Biochemist: The starting design is a 92-residue minibinder against a bacterial DM2 domain-containing protein.

Target: MPTKSDTKPKAAAKPKAAPKAKDGTKVDGLHRPLQPSPELAAVVGDTPLSRSDVVSKLWEHIKANDLQNPADKREILADEKLEKVFGKPKVTMFEMNKLISPHLK

Starting binder: QKAIIRFIDSQLYEVYEGNEMMKKQLKDDSPETKELKRMAGRVVSKIHEVILNEGEEVSDKDIKELIRLFKQAARVFKMARLLYIFMKRLNQ

The two are predicted to dock like this:
Amino acid sequence: MPTKSDTKPKAAAKPKAAPKAKDGTKVDGLHRPLQPSPELAAVVGDTPLSRSDVVSKLWEHIKANDLQNPADKREILADEKLEKVFGKPKVTMFEMNKLISPHLK
Amino acid sequence: QKAIIRFIDSQLYEVYEGNEMMKKQLKDDSPETKELKRMAGRVVSKIHEVILNEGEEVSDKDIKELIRLFKQAARVFKMARLLYIFMKRLNQ
């Protein structure tokens, strides 16, 4: 039988990084902080971040550095830092989301 | 499939712009602001989950789910803009 400590899940609150979602959905991977690769960290920082936070920080970087194609703002023209992440100099929004996945562990 | 990807690109652009605008405008810690930011974060995360699981092509099932999610995001951002306007009026 679990001791009294086992019956106090609230007292065992981990850092609020994420509860382990036991409903079996893949969404939990997007809520958990993930460690950026060195290449991605140059843009978003070296602290663990959720995928949503990473994309938000990428968007801030893109806007701050005017990395949108002026003829089509949905196209991102990678700077030196982002090219190391994407592996190519131009990406769409769809591609950007897929290309950052290997950079998050 | 190219037309579908271009549609998704346009919607993602709108989502990222809307999420950024909400964060710039709603900086308070009110329960209303916290709830809208939570709702936006959940919708954005679900959109990313669907996109991450796709290959080069997007299935019809996933297109329907993405459309639902993009509409939900738009509603959250519209509510955020309305809350922002309301809060500005209270400060006058």
């Amino acid at each position: 039988m679990p001791t009294k400590s086992d019956t106090k899940p609230k007292a065992a609150a981990k850092p609020k990084a994420a509860p382990k979602a036991k409903d079996g959905t893949k969404v939990d991977g997007l809520h958990r902080p993930l460690q950026p690769s060195p290449e991605l960290a140059a843009v978003v920082g070296d602290t663990p971040l959720s995928r949503s936070d990473v994309v938000s920080k990428l968007w801030e970087h893109i806007k701050a550095n005017d990395l949108q194609n002026p003829a089509d703002k949905r196209e991102i023209l990678a700077d030196e830092k982002l090219e190391k992440v994407f592996g190519k100099p131009k990406v769409t929004m769809f591609e950007m989301n897929k290309l950052i996945s290997p950079h998050l562990k | 499939q190219k037309a579908i990807i271009r549609f998704i690109d346009s919607q993602l652009y709108e989502v990222y712009e809307g999420n950024e605008m909400m964060k710039k405008q709603l900086k308070d810690d009110s329960p209303e602001t916290k709830e809208l930011k939570r709702m936006a974060g959940r919708v954005v995360s679900k959109i990313h989950e669907v996109i991450l699981n796709e290959g080069e092509e997007v299935s019809d099932k996933d297109i329907k789910e993405l459309i639902r999610l993009f509409k939900q995001a738009a509603r959250v951002f519209k509510m955020a803009r309305l809350l922002y306007i309301f809060m500005k009026r209270l400060n006058q």

How does it sit?

Structural biologist: The binder's first helix lies along the target's Trp59, Arg74, Met93 and Phe94. Its second helix and the following loop reach target Leu30, Val55, Asn97 and Lys98. All structures and outcomes here come from computation, not from binding measurements.

Biochemist: What does D9S do in the first helix?

Structural biologist: It underperforms badly in silico and is dropped. Binder Asp9 rests against target Arg74 and Met93 and hydrogen-bonds to the backbone of Met93 and Phe94. Serine yields no reliable placement, perhaps because it is too short to anchor there.

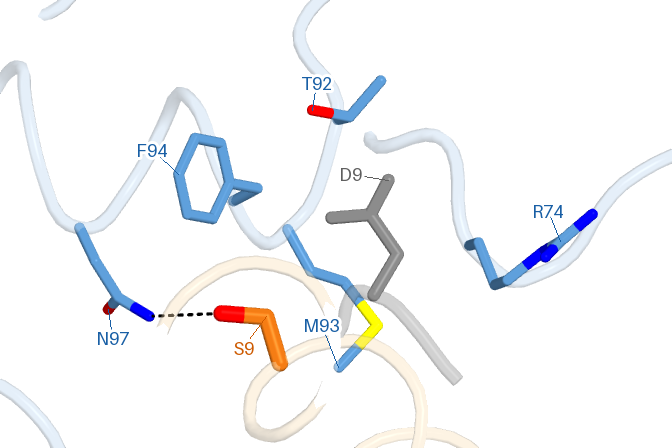
D9S, with the old side chain gray, the new one orange, and target residues including Arg74, Met93 and Phe94 blue. These views use one predicted model apiece and draw its polar contacts as dashes; the text counts only contacts that most of the models share.

Biochemist: And E20Y, further along that helix?

Structural biologist: It comes out ahead in the prediction and becomes the current lead. Binder Glu20 touched target Trp59 and formed a salt bridge with Lys63. Tyrosine lies against both and Glu60, so its broad ring may repay the lost charge pair.

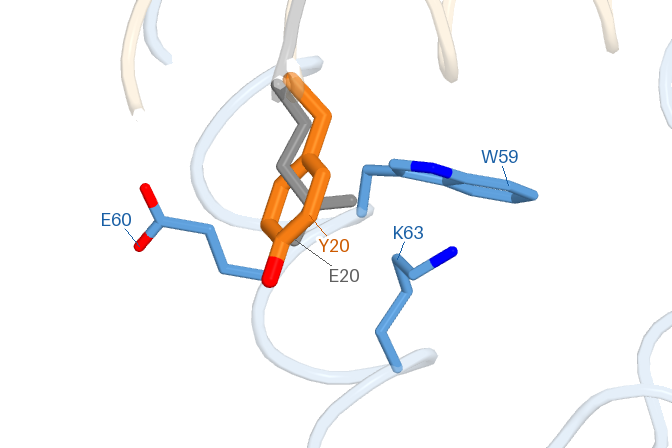
E20Y beside target Trp59, Glu60 and Lys63.

Biochemist: What about E49R in the second helix?

Structural biologist: The prediction is about level, so Glu49 stays. The binder trades a salt bridge with target Arg51 for contact with Leu30.

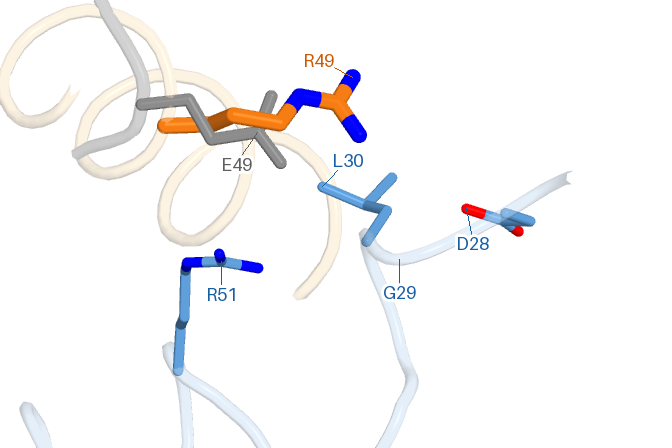
E49R near target Leu30 and Arg51.

Biochemist: How does E17W fare in the first helix?

Structural biologist: It is expected to hurt and is set aside. Binder Glu17 hydrogen-bonds to target Trp59 and pairs with Lys63. Tryptophan only leans on Lys63, suggesting that bulk cannot replace those polar links.

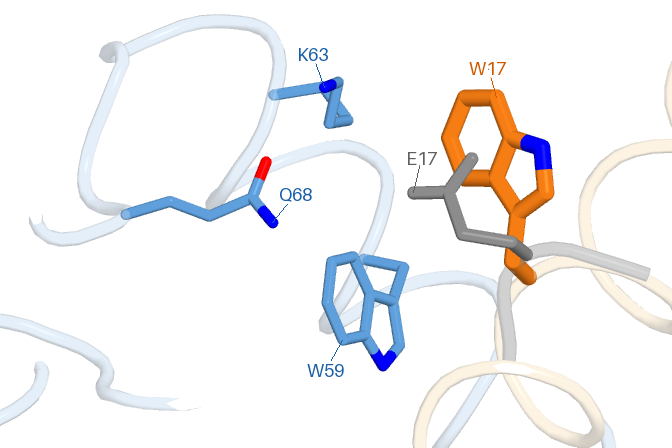
E17W with target Trp59, Lys63 and Gln68.

Biochemist: And L52D with E54I, where the second helix meets the loop?

Structural biologist: This candidate outperforms the current lead in silico, and both substitutions carry forward. Binder Leu52 touched target Ser101; aspartate hydrogen-bonds to it, pairs with Arg51 and adds a backbone bond to Lys98. Binder Ile54 keeps that position's backbone bond to target Lys98 and adds nonpolar contact with Phe94. Either substitution could be responsible.

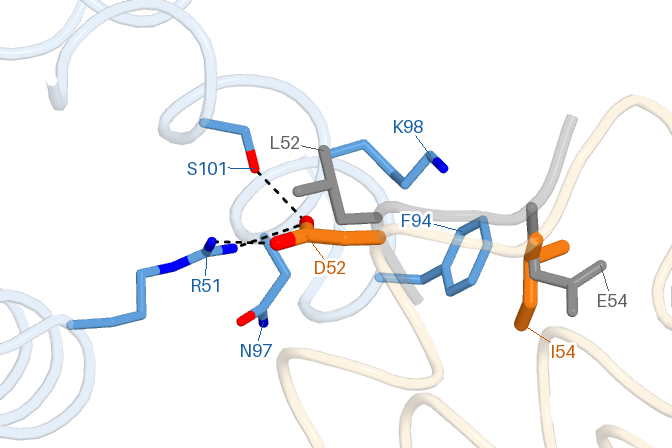
L52D and E54I among target Arg51, Phe94, Lys98 and Ser101.

Biochemist: What of R42K in the second helix?

Structural biologist: The modelled interaction holds steady, and Arg42 remains. Both positive side chains merely graze target His31.

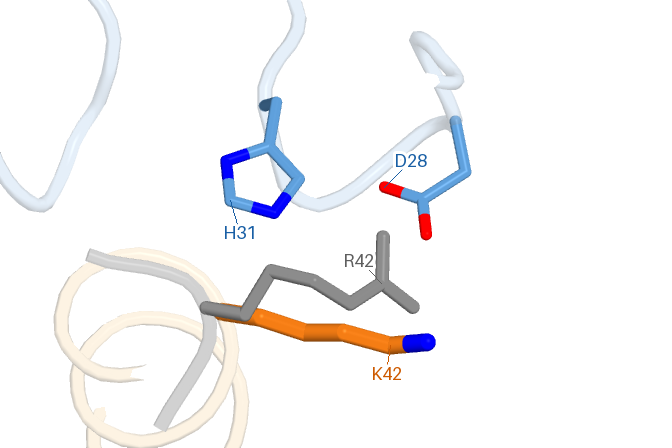
R42K near target Asp28 and His31.

Biochemist: Suppose K23A and H48N come together, one in each helix?

Structural biologist: They roughly tie with the current lead in silico, and neither is kept. Alanine loses binder Lys23's hydrogen bond to target Ser56. Asparagine gives up binder His48's packing against target Arg51 and Val55, but bonds to Ser52 as well as Asn97. Gains and losses may cancel.

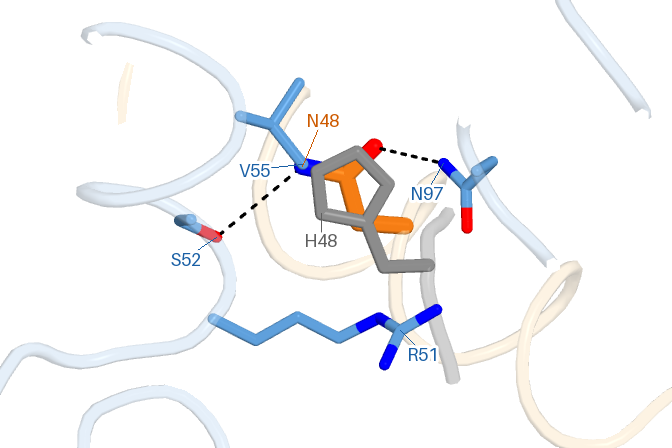
H48N with target Arg51, Ser52, Val55 and Asn97.

Biochemist: And E17Y with I54E?

Structural biologist: That pair comes out far behind in the prediction and is discarded. Binder Tyr17 touches target Lys63 but loses the salt bridge and the Trp59 contacts, while restoring binder Glu54 removes packing against target Phe94. Both losses may matter.

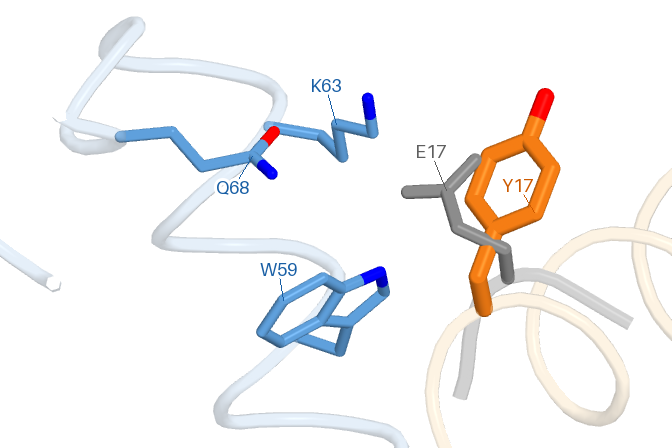
E17Y beside target Trp59, Lys63 and Gln68.

Biochemist: What happens with D9N and L12F in the first helix?

Structural biologist: The modelled interaction gets weaker, so neither stays. Binder Asn9 keeps the bonds to the target backbone but loses one to Thr92. Binder Phe12 touches target Met93, as leucine did, and also Asn97. Lost charge or added bulk could be the cost.

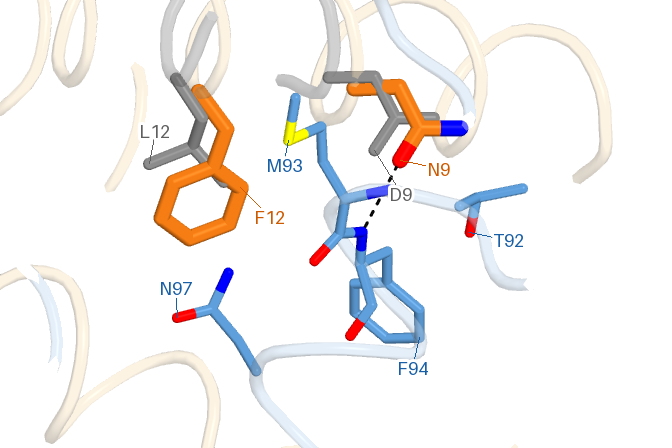
D9N and L12F with target Thr92, Met93, Phe94 and Asn97.

Biochemist: How about S45I in the second helix?

Structural biologist: It makes little predicted difference and is not adopted. Binder Ser45 hydrogen-bonds to target Ser52 and the Leu30 backbone. Isoleucine instead nestles against those residues, His31 and Arg51, apparently an even exchange.

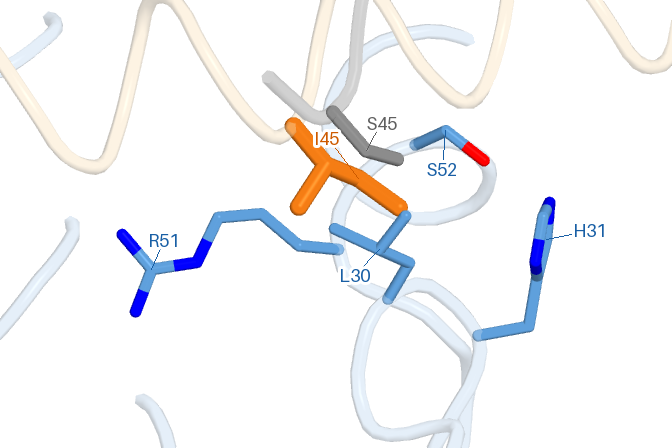
S45I among target Leu30, His31, Arg51 and Ser52.

Biochemist: And R42Y?

Structural biologist: It is expected neither to help nor to hurt, so the binder keeps Arg42. Tyrosine replaces a glancing contact with target His31 by packing against Leu30, while binder Ser45 loses its bond to target Ser52.

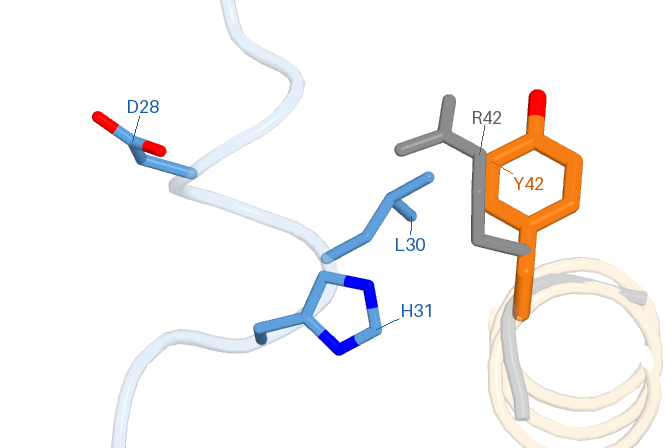
R42Y near target Asp28, Leu30 and His31.

Biochemist: What does N19R do in the first helix?

Structural biologist: The modelled interaction gets stronger, making this the current lead. Binder Asn19 only brushed target Ser56. The longer, positive arginine reaches target Ser52, bonds to its backbone and forms a salt bridge with Asp53, which plausibly explains the gain.

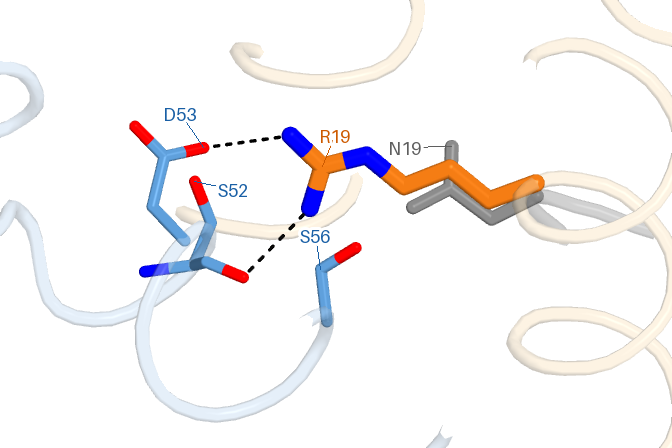
N19R with target Ser52, Asp53 and Ser56.

Biochemist: And K23L, one turn along?

Structural biologist: It underperforms by a wide margin in silico and is dropped. The bond to target Ser56 disappears and the binder shifts, with its Tyr16 losing a bond to target Asn97 and its Arg19 leaving target Ser52. Alanine here was tolerated alongside H48N, so the missing Ser56 bond may not be the whole explanation.

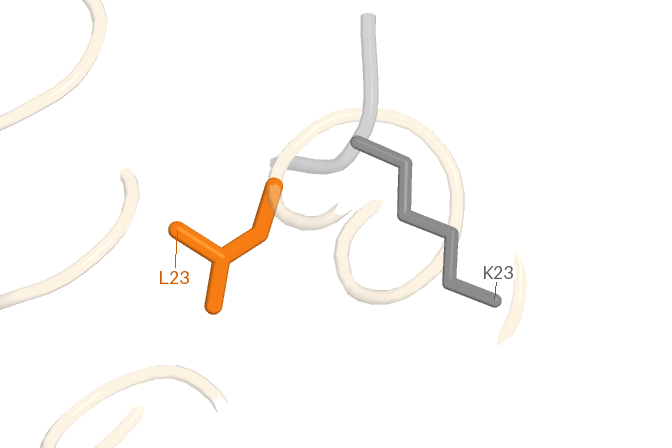
K23L, with the old binder laid onto the new pose.

Biochemist: What about E17Y with D52H?

Structural biologist: Together they are expected to hurt greatly, and neither is retained. Binder Tyr17 has no stable contact where glutamate engaged target Trp59 and Lys63. Binder His52 keeps the bonds to target Lys98 and Ser101 but loses the Arg51 salt bridge. Removing acids that face positive residues probably costs, though their shares cannot be separated.

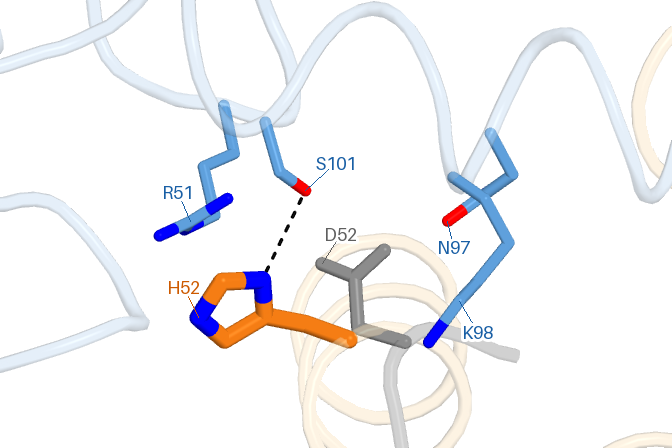
D52H among target Arg51, Asn97, Lys98 and Ser101.

Biochemist: How does R6K fare, early in the first helix?

Structural biologist: It comes out about even in the prediction, leaving Arg6 in place. That binder arginine sits near the like-charged target Arg74. Lysine scarcely reaches it, but any relief of repulsion brings no evident benefit.

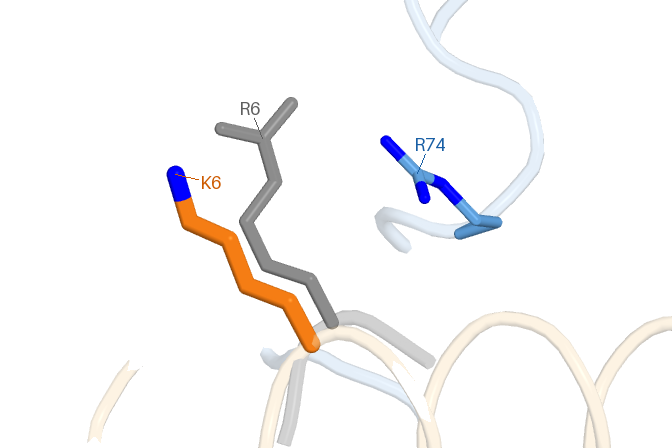
R6K beside target Arg74.

Biochemist: And L12K with I54L?

Structural biologist: This candidate falls far behind in the prediction and is set aside. Binder Leu12 and Ile54 lay against target Met93 and Phe94, respectively; now the binder cannot be placed reliably. A charge beside nonpolar Met93 is a plausible cause, but neither substitution appears alone.

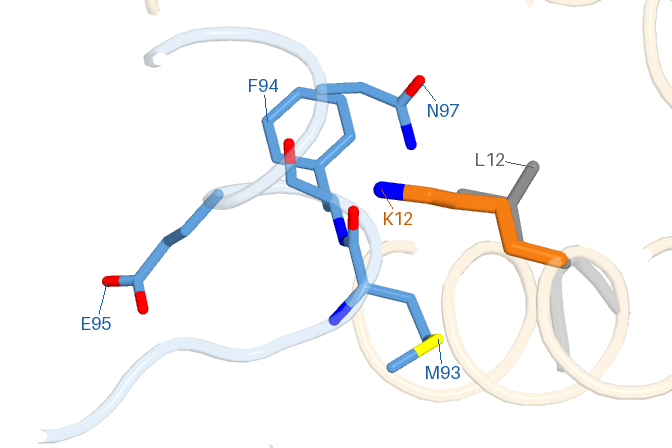
L12K laid onto the earlier design's pose, near target Met93, Phe94, Glu95 and Asn97.

Biochemist: What about I5L with S45G, one in each helix?

Structural biologist: The pair outperforms the current lead in silico, and both are kept. Binder Leu5 meets target Phe94 as isoleucine did. Binder Gly45 gives up serine's bond to target Ser52 and only skims it and Leu30. These contacts do not explain the gain.

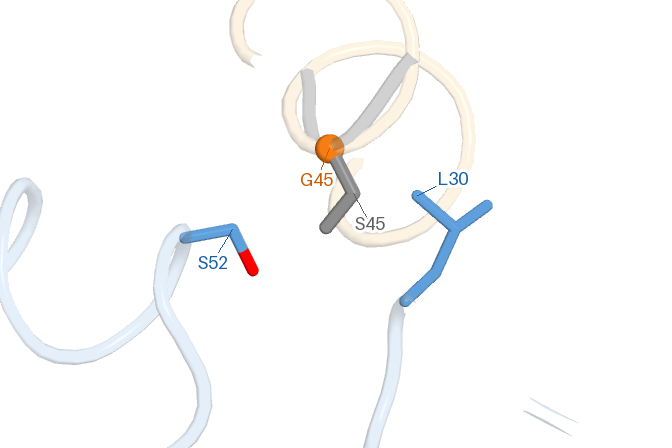
S45G near target Leu30 and Ser52.

Biochemist: Which design ranks highest overall?

Structural biologist: The one carrying I5L, N19R, E20Y, S45G, L52D and E54I. It comes out far ahead of the start in the prediction, with a confidently modelled interface.

Its sequence: QKAILRFIDSQLYEVYEGRYMMKKQLKDDSPETKELKRMAGRVVGKIHEVIDNIGEEVSDKDIKELIRLFKQAARVFKMARLLYIFMKRLNQ

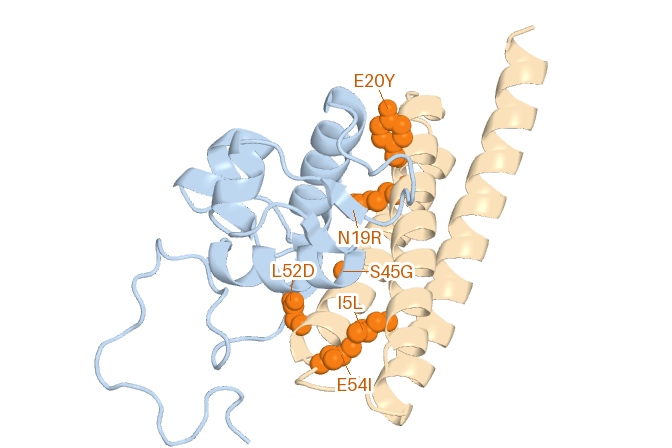
The whole final complex, with the target pale blue, the binder pale orange and side chains that differ from the start as orange spheres.

Biochemist: So what does this target want from a binder?

Structural biologist: The predictions favor nonpolar side chains at binder positions 5, 12 and 54 against target Met93 and Phe94, with binder Asp9 bonding to the backbone there. Tyrosines at binder positions 13, 16 and 20 gather around target Trp59.

Around that core they favor complementary charges: binder Glu17, Arg19 and Asp52 facing target Lys63, Asp53 and Arg51, respectively. The evidence for binder positions 5, 12, 52 and 54 comes from paired substitutions, so it is less certain. Binder positions 6, 42, 45 and 49 look tolerant.

In the binder, the predictions argue against serine at 9, aromatics at 17, leucine in place of Lys23 and, more tentatively, a charge at 12.